# Redesigning a minibinder for a Duganella metallopeptidase

The target is a reprolysin-like metallopeptidase of family M12B from Duganella, possibly a single domain of it.

Target sequence: MTAVVTNPNLTGVCTTNGNSSEITIILPFKNESAVDSSTIINSTKQFVDGNYHTADGRDISVNVALVNGAGGTVFHNGVATNDAAPRAYAEVGGNNVYLYPSSDNYTVAHELTHNIGLKDSYTEGSAGVVNQPGLMGTYGDHMNANEAAALYDNYCGGNAGIQIIGGGGGGGGGPRVEAMDSADCMFFDNYSGMQIY

Starting binder: QRSDEERRQARRRYQQLSEEDRRYLRQILRELVEIVKEMKEKKRFGGSSASRSFKEERLADALARLQDFRRRNFGDRDRYVFPVEDD

Structure prediction before any mutation:
């Protein structure tokens, strides 16, 4: 089964065959930052693209196709600061990523994945911040199978979005990593609302 | 619920499309899927940089047509799922 899933800032081509699933994320971008566009293009090749095998037996392929164009992500210079080591930031599910000249391939991939819809996976407790494995939880880590499954299920899952043309339903309750809202993020679709229930 | 009326309205708008518009939408969707399949096959067997750039231009063009079609016919803010039948 193949479907095209489109929202205001990206388009996914989703394919499912048995336990094998594939998503190609087509993401237009404009680079208004000081970071070289080759760093941006190579970021997802290095830290996101890949084949993942989940603990419950799913095979998931993720590929990001960054294309020059409007209507997707805009990379900006971050807000001016006196910090010697300023941190990049991005909107979860939004259109904007804010970079500094020091931003490396990992940092770009991490922040862009916020635009794709994943939140940071680290947790905050009374004893401080606890990192988690994976692109969204530990500096320098590649995306992992749990993150790939969350990404696929969020964009390609059977309850995602408004179906316009009839087709076979995707059922299934595989493991689900819920994206957590950020106070500074704006959502333009019903994606997070579909997880309320 | 915030999406129930939007879902009903989107379905009504789809039902009101002309046969030409429905055919055009299906063509765009098939083209997107075809380009993605070609990119994956070339990646497996190695394609030239020029061939990859041409496919990226085709992809950007097909995407722009889909986004324009979506904006004109369904509204700009929602996520839409278009099932694509294998031929």
């Amino acid at each position: 089964m193949t479907a095209v899933v489109t929202n205001p800032n990206l388009t996914g081509v989703c394919t499912t065959n048995g336990n094998s699933s594939e998503i190609t994320i087509i993401l237009p971008f404009k680079n208004e930052s000081a970071v070289d566009s080759s760093t941006i293009i190579n970021s997802t090749k290095q830290f996101v693209d890949g084949n993942y095998h989940t603990a419950d037996g799913r095979d998931i392929s993720v590929n990001v196709a960054l294309v020059n164009g409007a209507g997707g992500t805009v990379f900006h210079n971050g807000v001016a600061t006196n910090d010697a080591a300023p941190r990049a930031y991005a909107e979860v599910g939004g259109n904007n990523v804010y970079l500094y000249p020091s931003s490396d391939n990992y940092t770009v991939a991490h922040e862009l994945t916020h635009n794709i819809g994943l939140k940071d996976s680290y947790t905050e407790g009374s004893a401080g911040v606890v990192n988690q494995p994976g692109l969204m939880g530990t500096y320098g880590d590649h995306m992992n199978a749990n993150e790939a499954a969350a990404l696929y299920d969020n964009y390609c899952g059977g309850n995602a979005g408004i179906q316009i043309i009839g087709g076979g339903g995707g059922g299934g309750g595989g493991p689900r990593v819920e994206a957590m809202d950020s106070a500074d993020c704006m959502f333009f679709d019903n994606y997070s609302g579909m997880q309320i229930y | 619920q915030r999406s129930d009326e939007e879902r009903r309205q989107a379905r009504r708008r789809y039902q009101q499309l002309s046969e030409e518009d429905r055919r055009y939408l299906r063509q765009i969707l098939r083209e997107l899927v075809e380009i993605v399949k070609e990119m994956k096959e070339k990646k497996r067997f190695g394609g030239s940089s020029a061939s990859r750039s041409f496919k990226e231009e085709r992809l950007a063009d097909a995407l722009a047509r889909l986004q324009d079609f979506r904006r004109r016919n369904f509204g700009d803010r929602d996520r839409y799922v278009f099932p694509v039948e294998d031929d």

Nothing here has been assayed: the structures and all effects on binding are a model's predictions.

## Helix 3 and the following loop

The first candidate, E56K/L59K/R79K, is predicted to destabilize the complex, so the starting design remains the parent, the design on which new swaps are made. In binder helix 3, Leu59 covers target Ile26 and Val67; Lys59 leaves them for Ile196 as the binder shifts, and Lys56 has no lasting partner. In the loop, Lys79 loses arginine's backbone hydrogen bond to target Ile162. A charge probably suits the hydrophobic Ile26 patch poorly, although the swaps cannot be judged separately.

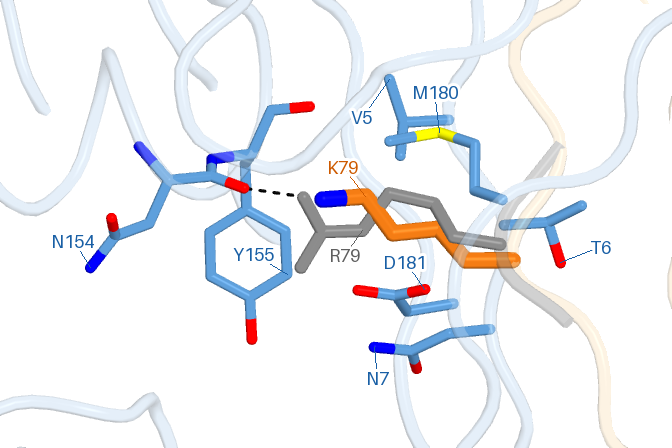
R79K near target Asn154 and Tyr155, with the old binder overlaid on the new pose, the old side chain gray, the new orange and target residues blue. Here and below, any dashes link polar atoms that lie close in one sampled model; the text goes by what most predictions agree on, which may be fewer bonds.

R2G/R70W/D78E is predicted to destabilize the complex greatly. Binder Arg70, in helix 3, rests against target Thr6, whereas Trp70 finds no steady contact. Loop residue Glu78 gives up aspartate's contact with target Ile162, and the displaced binder loses the hydrogen bonds from Gln67 to target Thr6 and Asn7. Binder position 2 is unengaged either way, so the damage probably arises at 70 or 78.

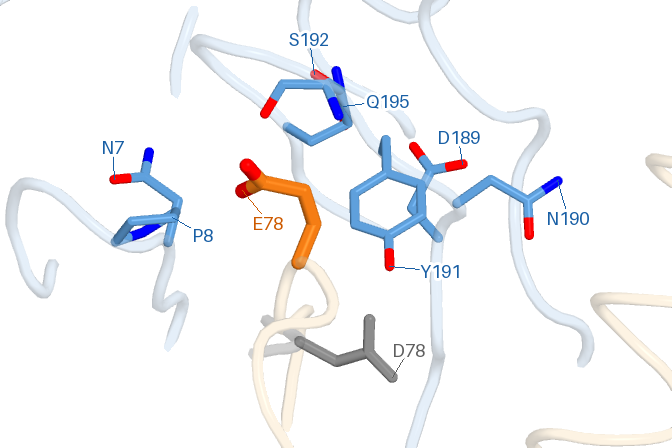
D78E beside target Asn7 and Pro8.

R7E/A60M/R77K is predicted to stabilize the complex and becomes the parent. Ala60, in binder helix 3, scarcely reaches the target, but Met60 lies against target Pro28, Val67 and Gly69. Binder Glu7 and Lys77 only graze the surface. A flexible nonpolar side chain filling unused space is the likeliest explanation, though A60M is not tested alone.

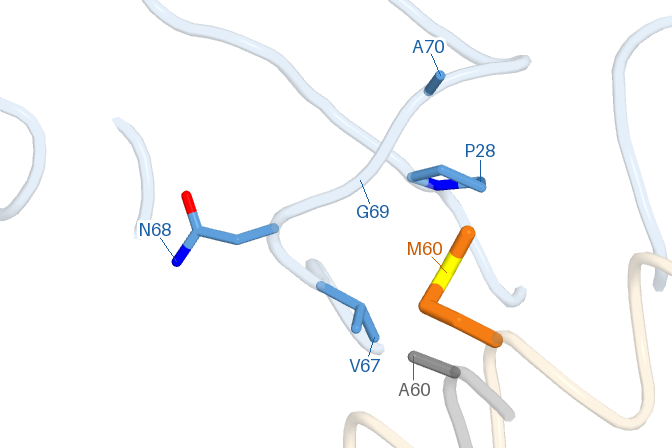
A60M with target Pro28, Val67 and Gly69.

## The strand and helices 1 and 2

With E6Y/L32N/Y80V, the prediction is a less stable complex. In the binder's strand, Val80 preserves the backbone hydrogen bond to target Thr6 but lacks tyrosine's contact with Ile164. Asn32 puts a polar group on helix 2 near target Val13. Tyr6, in helix 1, gains target Gly168 and Gly170, apparently too little to compensate.

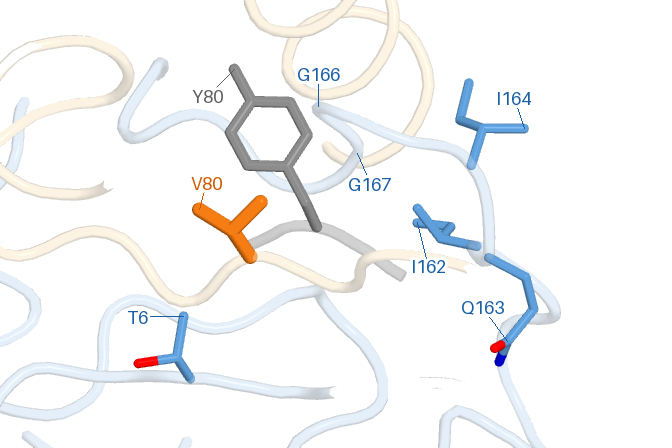
Y80V near target Thr6 and Ile164.

The swaps S3Y/E6R/K40L are predicted to stabilize the complex, and all are carried forward. In binder helix 2, Leu40 trades lysine's salt bridge with target Glu22 for contact with Asn63. In helix 1, Tyr3 newly meets target Glu178, while Arg6 brushes Ile162. The lost bridge may cost little because binder Arg44 pairs with Glu22 in the new parent.

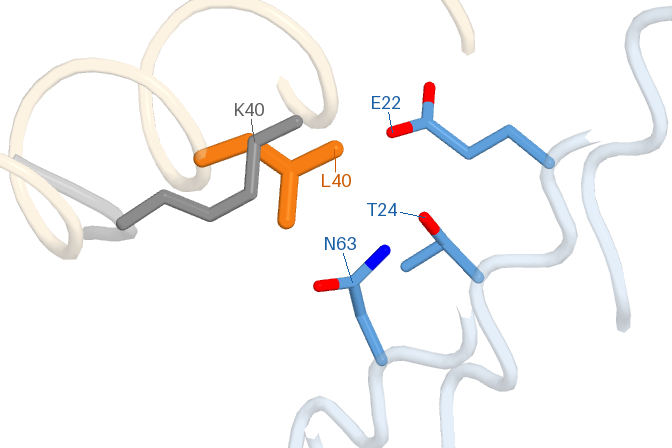
K40L with target Glu22, Thr24 and Asn63.

R44I/F82L/V84I destabilizes the modelled complex. Ile44 removes that remaining salt bridge to target Glu22. On the binder strand, both swapped residues retain their backbone bonds, but Leu82 loses the phenyl ring's contacts with target Thr6 and Ile164, and Ile84 loses target Ala3. This suggests that backbone pairing needs support from the side chains around it.

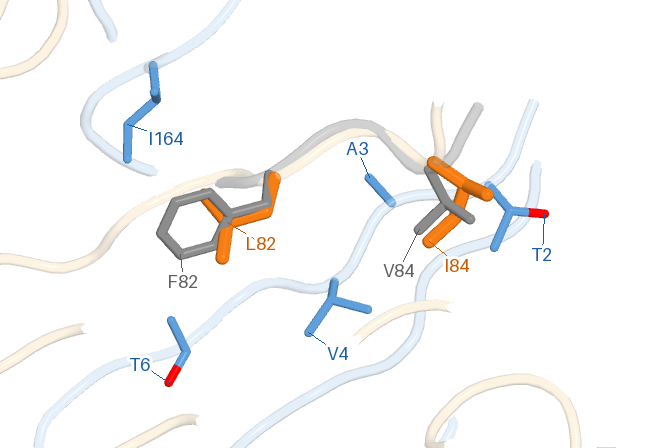
F82L/V84I along target Thr2, Ala3, Val4, Thr6 and Ile164.

For Y3K/V36Y/V81L, the model predicts destabilization. Binder Lys3 lets go of target Glu178, and the bulky Tyr36 in helix 2 exchanges target Ile26 for Val13. In the strand, Val81 pairs its backbone with target Ile162 and Ile164, whereas Leu81 pairs with Gln163. The binder moves and its Tyr14 leaves target Ile164 and Ile165, perhaps to make room for the larger side chains.

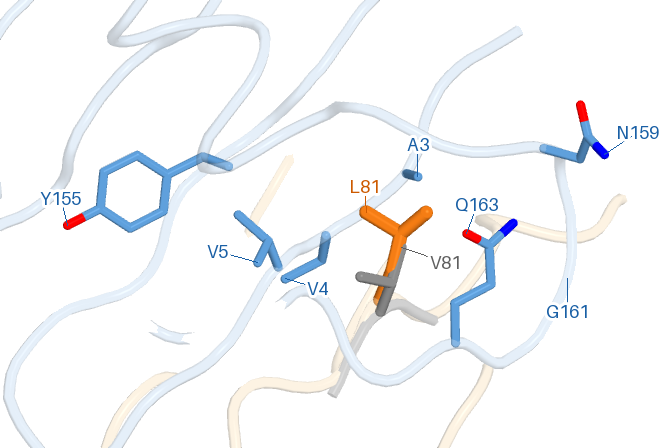
V81L among target Ala3, Val5 and Gln163.

A10L/L59F/V81I is expected to destabilize the complex. Both helical swaps add contact: binder Leu10 reaches target Ile162, and Phe59 spans target Ile26 and Val67. Ile81, however, keeps valine's backbone bonds while losing its fit against target Ala160, Gly161 and Gln163, and binder Gln67 loses its bond to target Thr11. Added hydrophobic bulk seems not to repay these losses.

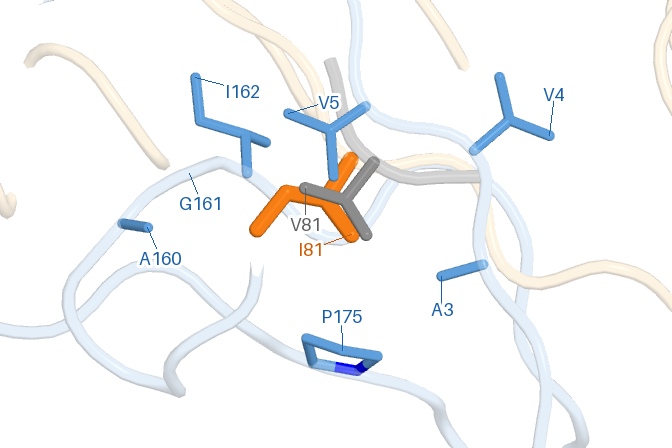
V81I near target Val5, Ala160 and Gly161.

## The loop, the strand and the patch around target Ile26

Y3H/L63I/K77Q leaves predicted stability about the same, and the parent stays. Binder His3 loses target Glu178, and loop residue Gln77 remains marginal. In helix 3, Ile63 contacts target Ile26 in place of Thr11 and Pro28, plausibly an even exchange. The result also suggests that Tyr3 is dispensable.

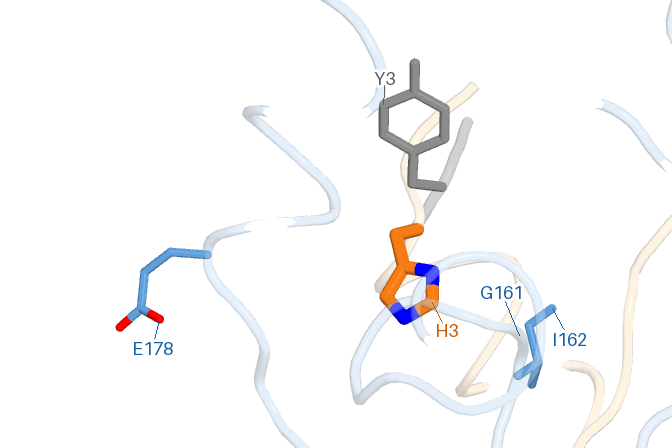
Y3H with target Gly161, Ile162 and Glu178.

Predicted destabilization follows E56D/R79N/Y80R. The shorter Asp56 in binder helix 3 no longer reaches target Val67. Arg79 ties the binder loop to the backbone of target Asn154, Ala160 and Ile162, and Asn79 makes none of those hydrogen bonds. Arg80 still pairs with target Thr6 but abandons Ile162 and Ile164, whose nonpolar side chains presumably prefer a ring to a charge.

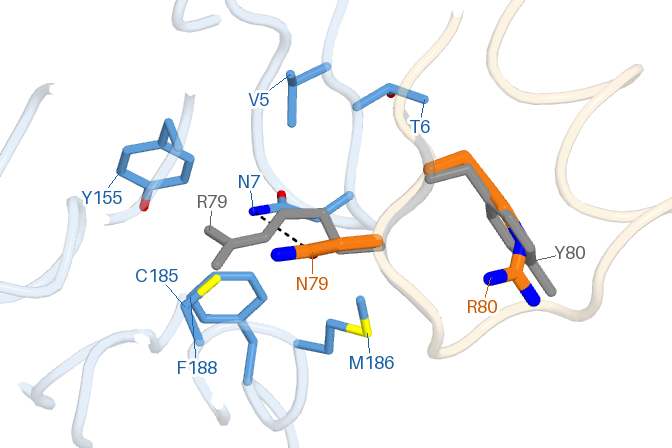
R79N/Y80R near target Thr6, Asn7 and Met186.

M60W/D78I/R79E is also predicted to destabilize the complex. Binder Trp60 touches the same target residues as methionine, which points suspicion toward the loop. There, Ile78 only skims target Ile162, and Glu79 stays beside target Val5, Asn7 and Tyr155 without arginine's hydrogen bonds. A carboxylate cannot donate to backbone carbonyls as a guanidinium group can, which may contribute to the binder's shift.

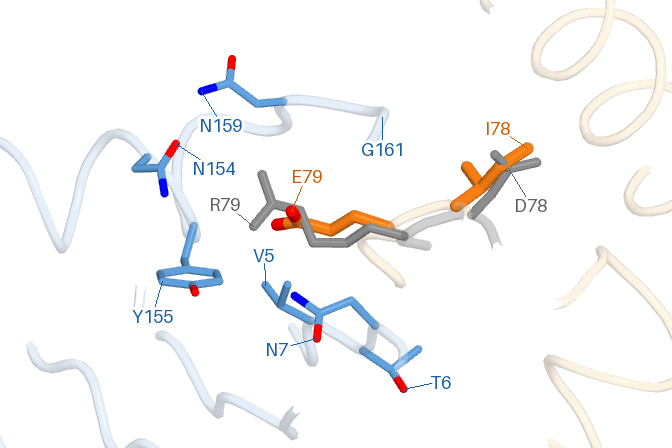
D78I/R79E with target Asn7, Asn154 and Tyr155.

The candidate R22E/L32W/Y80W lowers the computed stability. In binder helix 2, position 22 stays out of contact, while Trp32 gains target Val4, Thr11 and Ile26. Yet the binder shifts, Trp80 loses target Ile162 and Ile164, and binder Tyr14 and Phe74 also leave Ile164. Large rings may improve one patch at the expense of another.

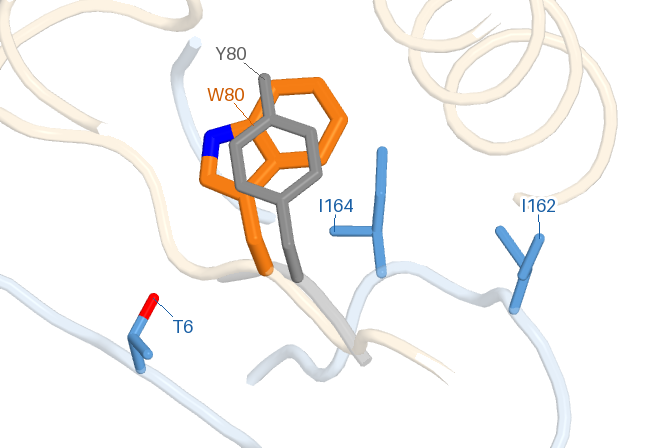
Y80W beside target Thr6, Ile162 and Ile164.

L29I/L63H/L66V is predicted to stabilize the complex and supplies the next parent. In binder helix 3, His63 keeps leucine's contact with target Pro28, adds Leu10 and Ile26, and hydrogen-bonds to Thr11. Its flat, polar ring seems suited to a hydroxyl set among nonpolar groups. Binder Val66 draws back from target Thr6, Ile29 retains target Val4, and the unchanged Leu32 settles against target Val4, Val13 and Ile26, so the gain may reflect repacking of both helices.

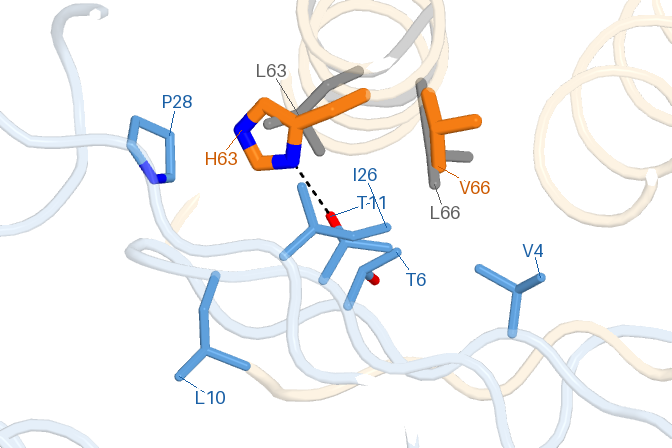
L63H/L66V with target Thr6, Leu10, Thr11, Ile26 and Pro28.

## The strand and its pairing with the target

R79I/V81L/P83N makes no appreciable difference to predicted stability and is not adopted. Binder Ile79 forfeits arginine's hydrogen bonds, and Asn83 loses proline's contact with target Ile165. Leu81 drops the backbone bond to target Ile164 but reaches Ala3, Cys156 and Ala160, while binder Tyr14 gains a bond to the target Ile165 backbone. These gains may compensate, but the contacts do not fully explain why losing Arg79 is tolerated here.

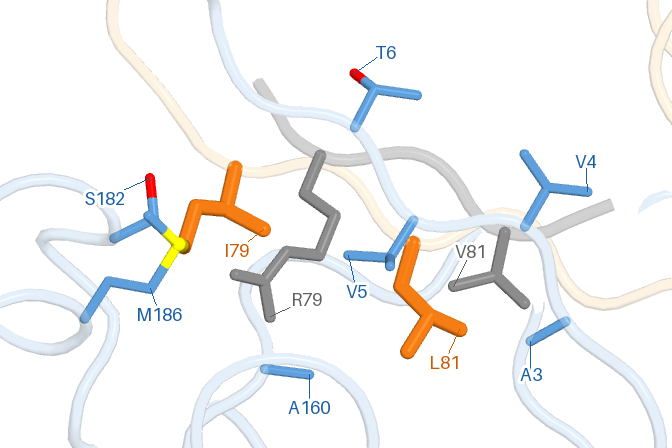
R79I/V81L near target Ala3, Val5 and Ala160.

Predicted stability is likewise little changed by F82E/E85D/D86E, and the parent is retained. The binder, however, sits in a different place. Its Phe82 pairs with target Val4, whereas Glu82 pairs with Val92, and the tail residues Asp85 and Glu86 lightly touch target Tyr89 and Arg87. The result therefore does not show that glutamate fits the original site.

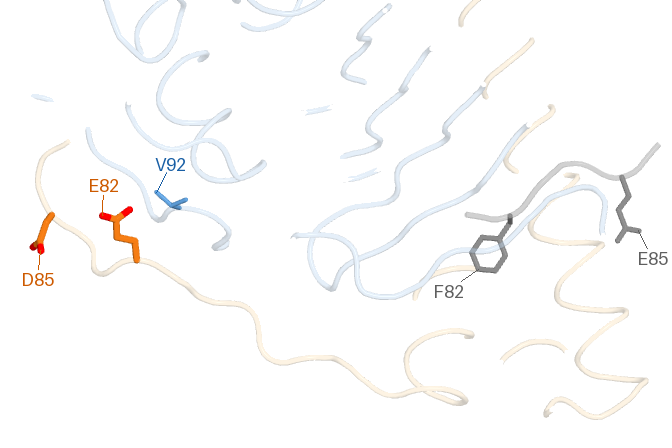
F82E/E85D with target Val92, the old binder overlaid on the new pose.

Y80R/F82Y/V84A is predicted to destabilize the complex. Binder Arg80 again loses target Ile162 and Ile164. Tyr82 gains a hydrogen bond to target Thr6 but also leaves Ile164, while Ala84 preserves valine's contacts with target Thr2. Since backbone pairing survives at each swapped position, uncovering the isoleucines is a plausible cause.

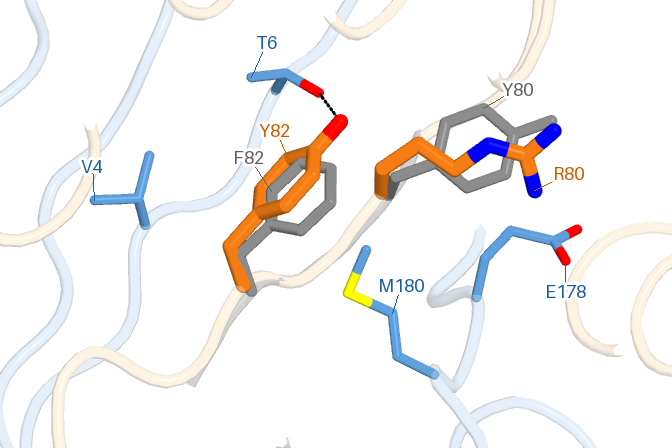
Y80R/F82Y near target Val4 and Thr6, the old binder overlaid on the new pose.

H63V/Y80I/V81L is roughly neutral in the prediction and does not replace the parent. Binder Val63 touches target Thr11 and Ile26 without histidine's hydrogen bond. Ile80, unlike the other replacements for Tyr80, holds on to target Ile164. Leu81 switches its backbone pairing to target Gln163, and as the binder shifts, new helix 1 contacts may offset those lost.

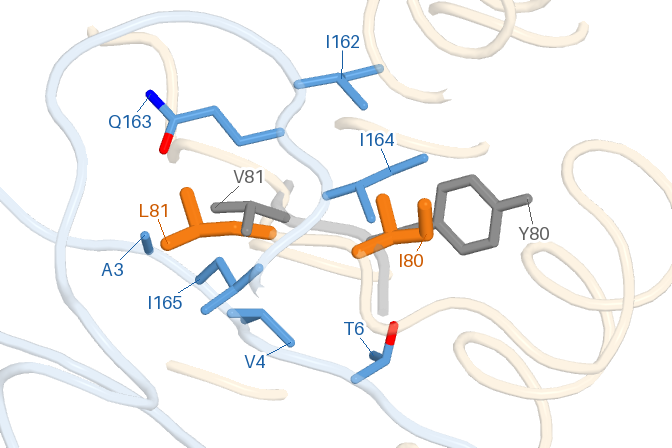
Y80I/V81L with target Ala3, Thr6, Gln163 and Ile164.

## The whole interface

The best design combines R7E/A60M/R77K, S3Y/E6R/K40L and L29I/L63H/L66V. It is predicted to form a far more stable complex than the starting binder, with a confidently modelled interface.

Final binder: QRYDERERQARRRYQQLSEEDRRYLRQIIRELVEIVKEMLEKKRFGGSSASRSFKEERLMDAHARVQDFRRRNFGDKDRYVFPVEDD

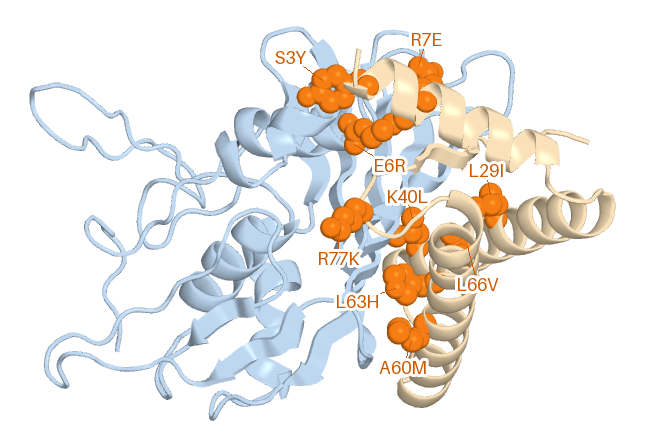
The final complex, with the target pale blue, the binder pale orange and side chains that differ from the start as orange spheres.

The predictions favor a binder whose residues 80 to 84 pair by backbone with target Thr2, Val4, Thr6, Ile162 and Ile164. Side-chain preferences are inferences, since every swap comes in a group. Positions 80 and 82 do best with nonpolar surface that reaches target Ile164, as tyrosine and phenylalanine provide. Compact Val81 preserves the pairing, which leucine alters. At 79, arginine is favored for its hydrogen bonds to the target backbone, though isoleucine is tolerated in one combination.

On the binder helices, the predictions favor medium-sized hydrophobic residues at 32, 36 and 59 around target Val13, Thr24, Ile26 and Val67, methionine at 60 against target Pro28, and histidine at 63 beside target Thr11. Binder Gln67 adds hydrogen bonds, while Lys43 and Arg44 form salt bridges with target Asp49 and Glu22. The predictions disfavor combinations that put positive charge at binder 59 or 80, shorter polar residues at 79, or bulky rings where the binder then slips away from target Ile164.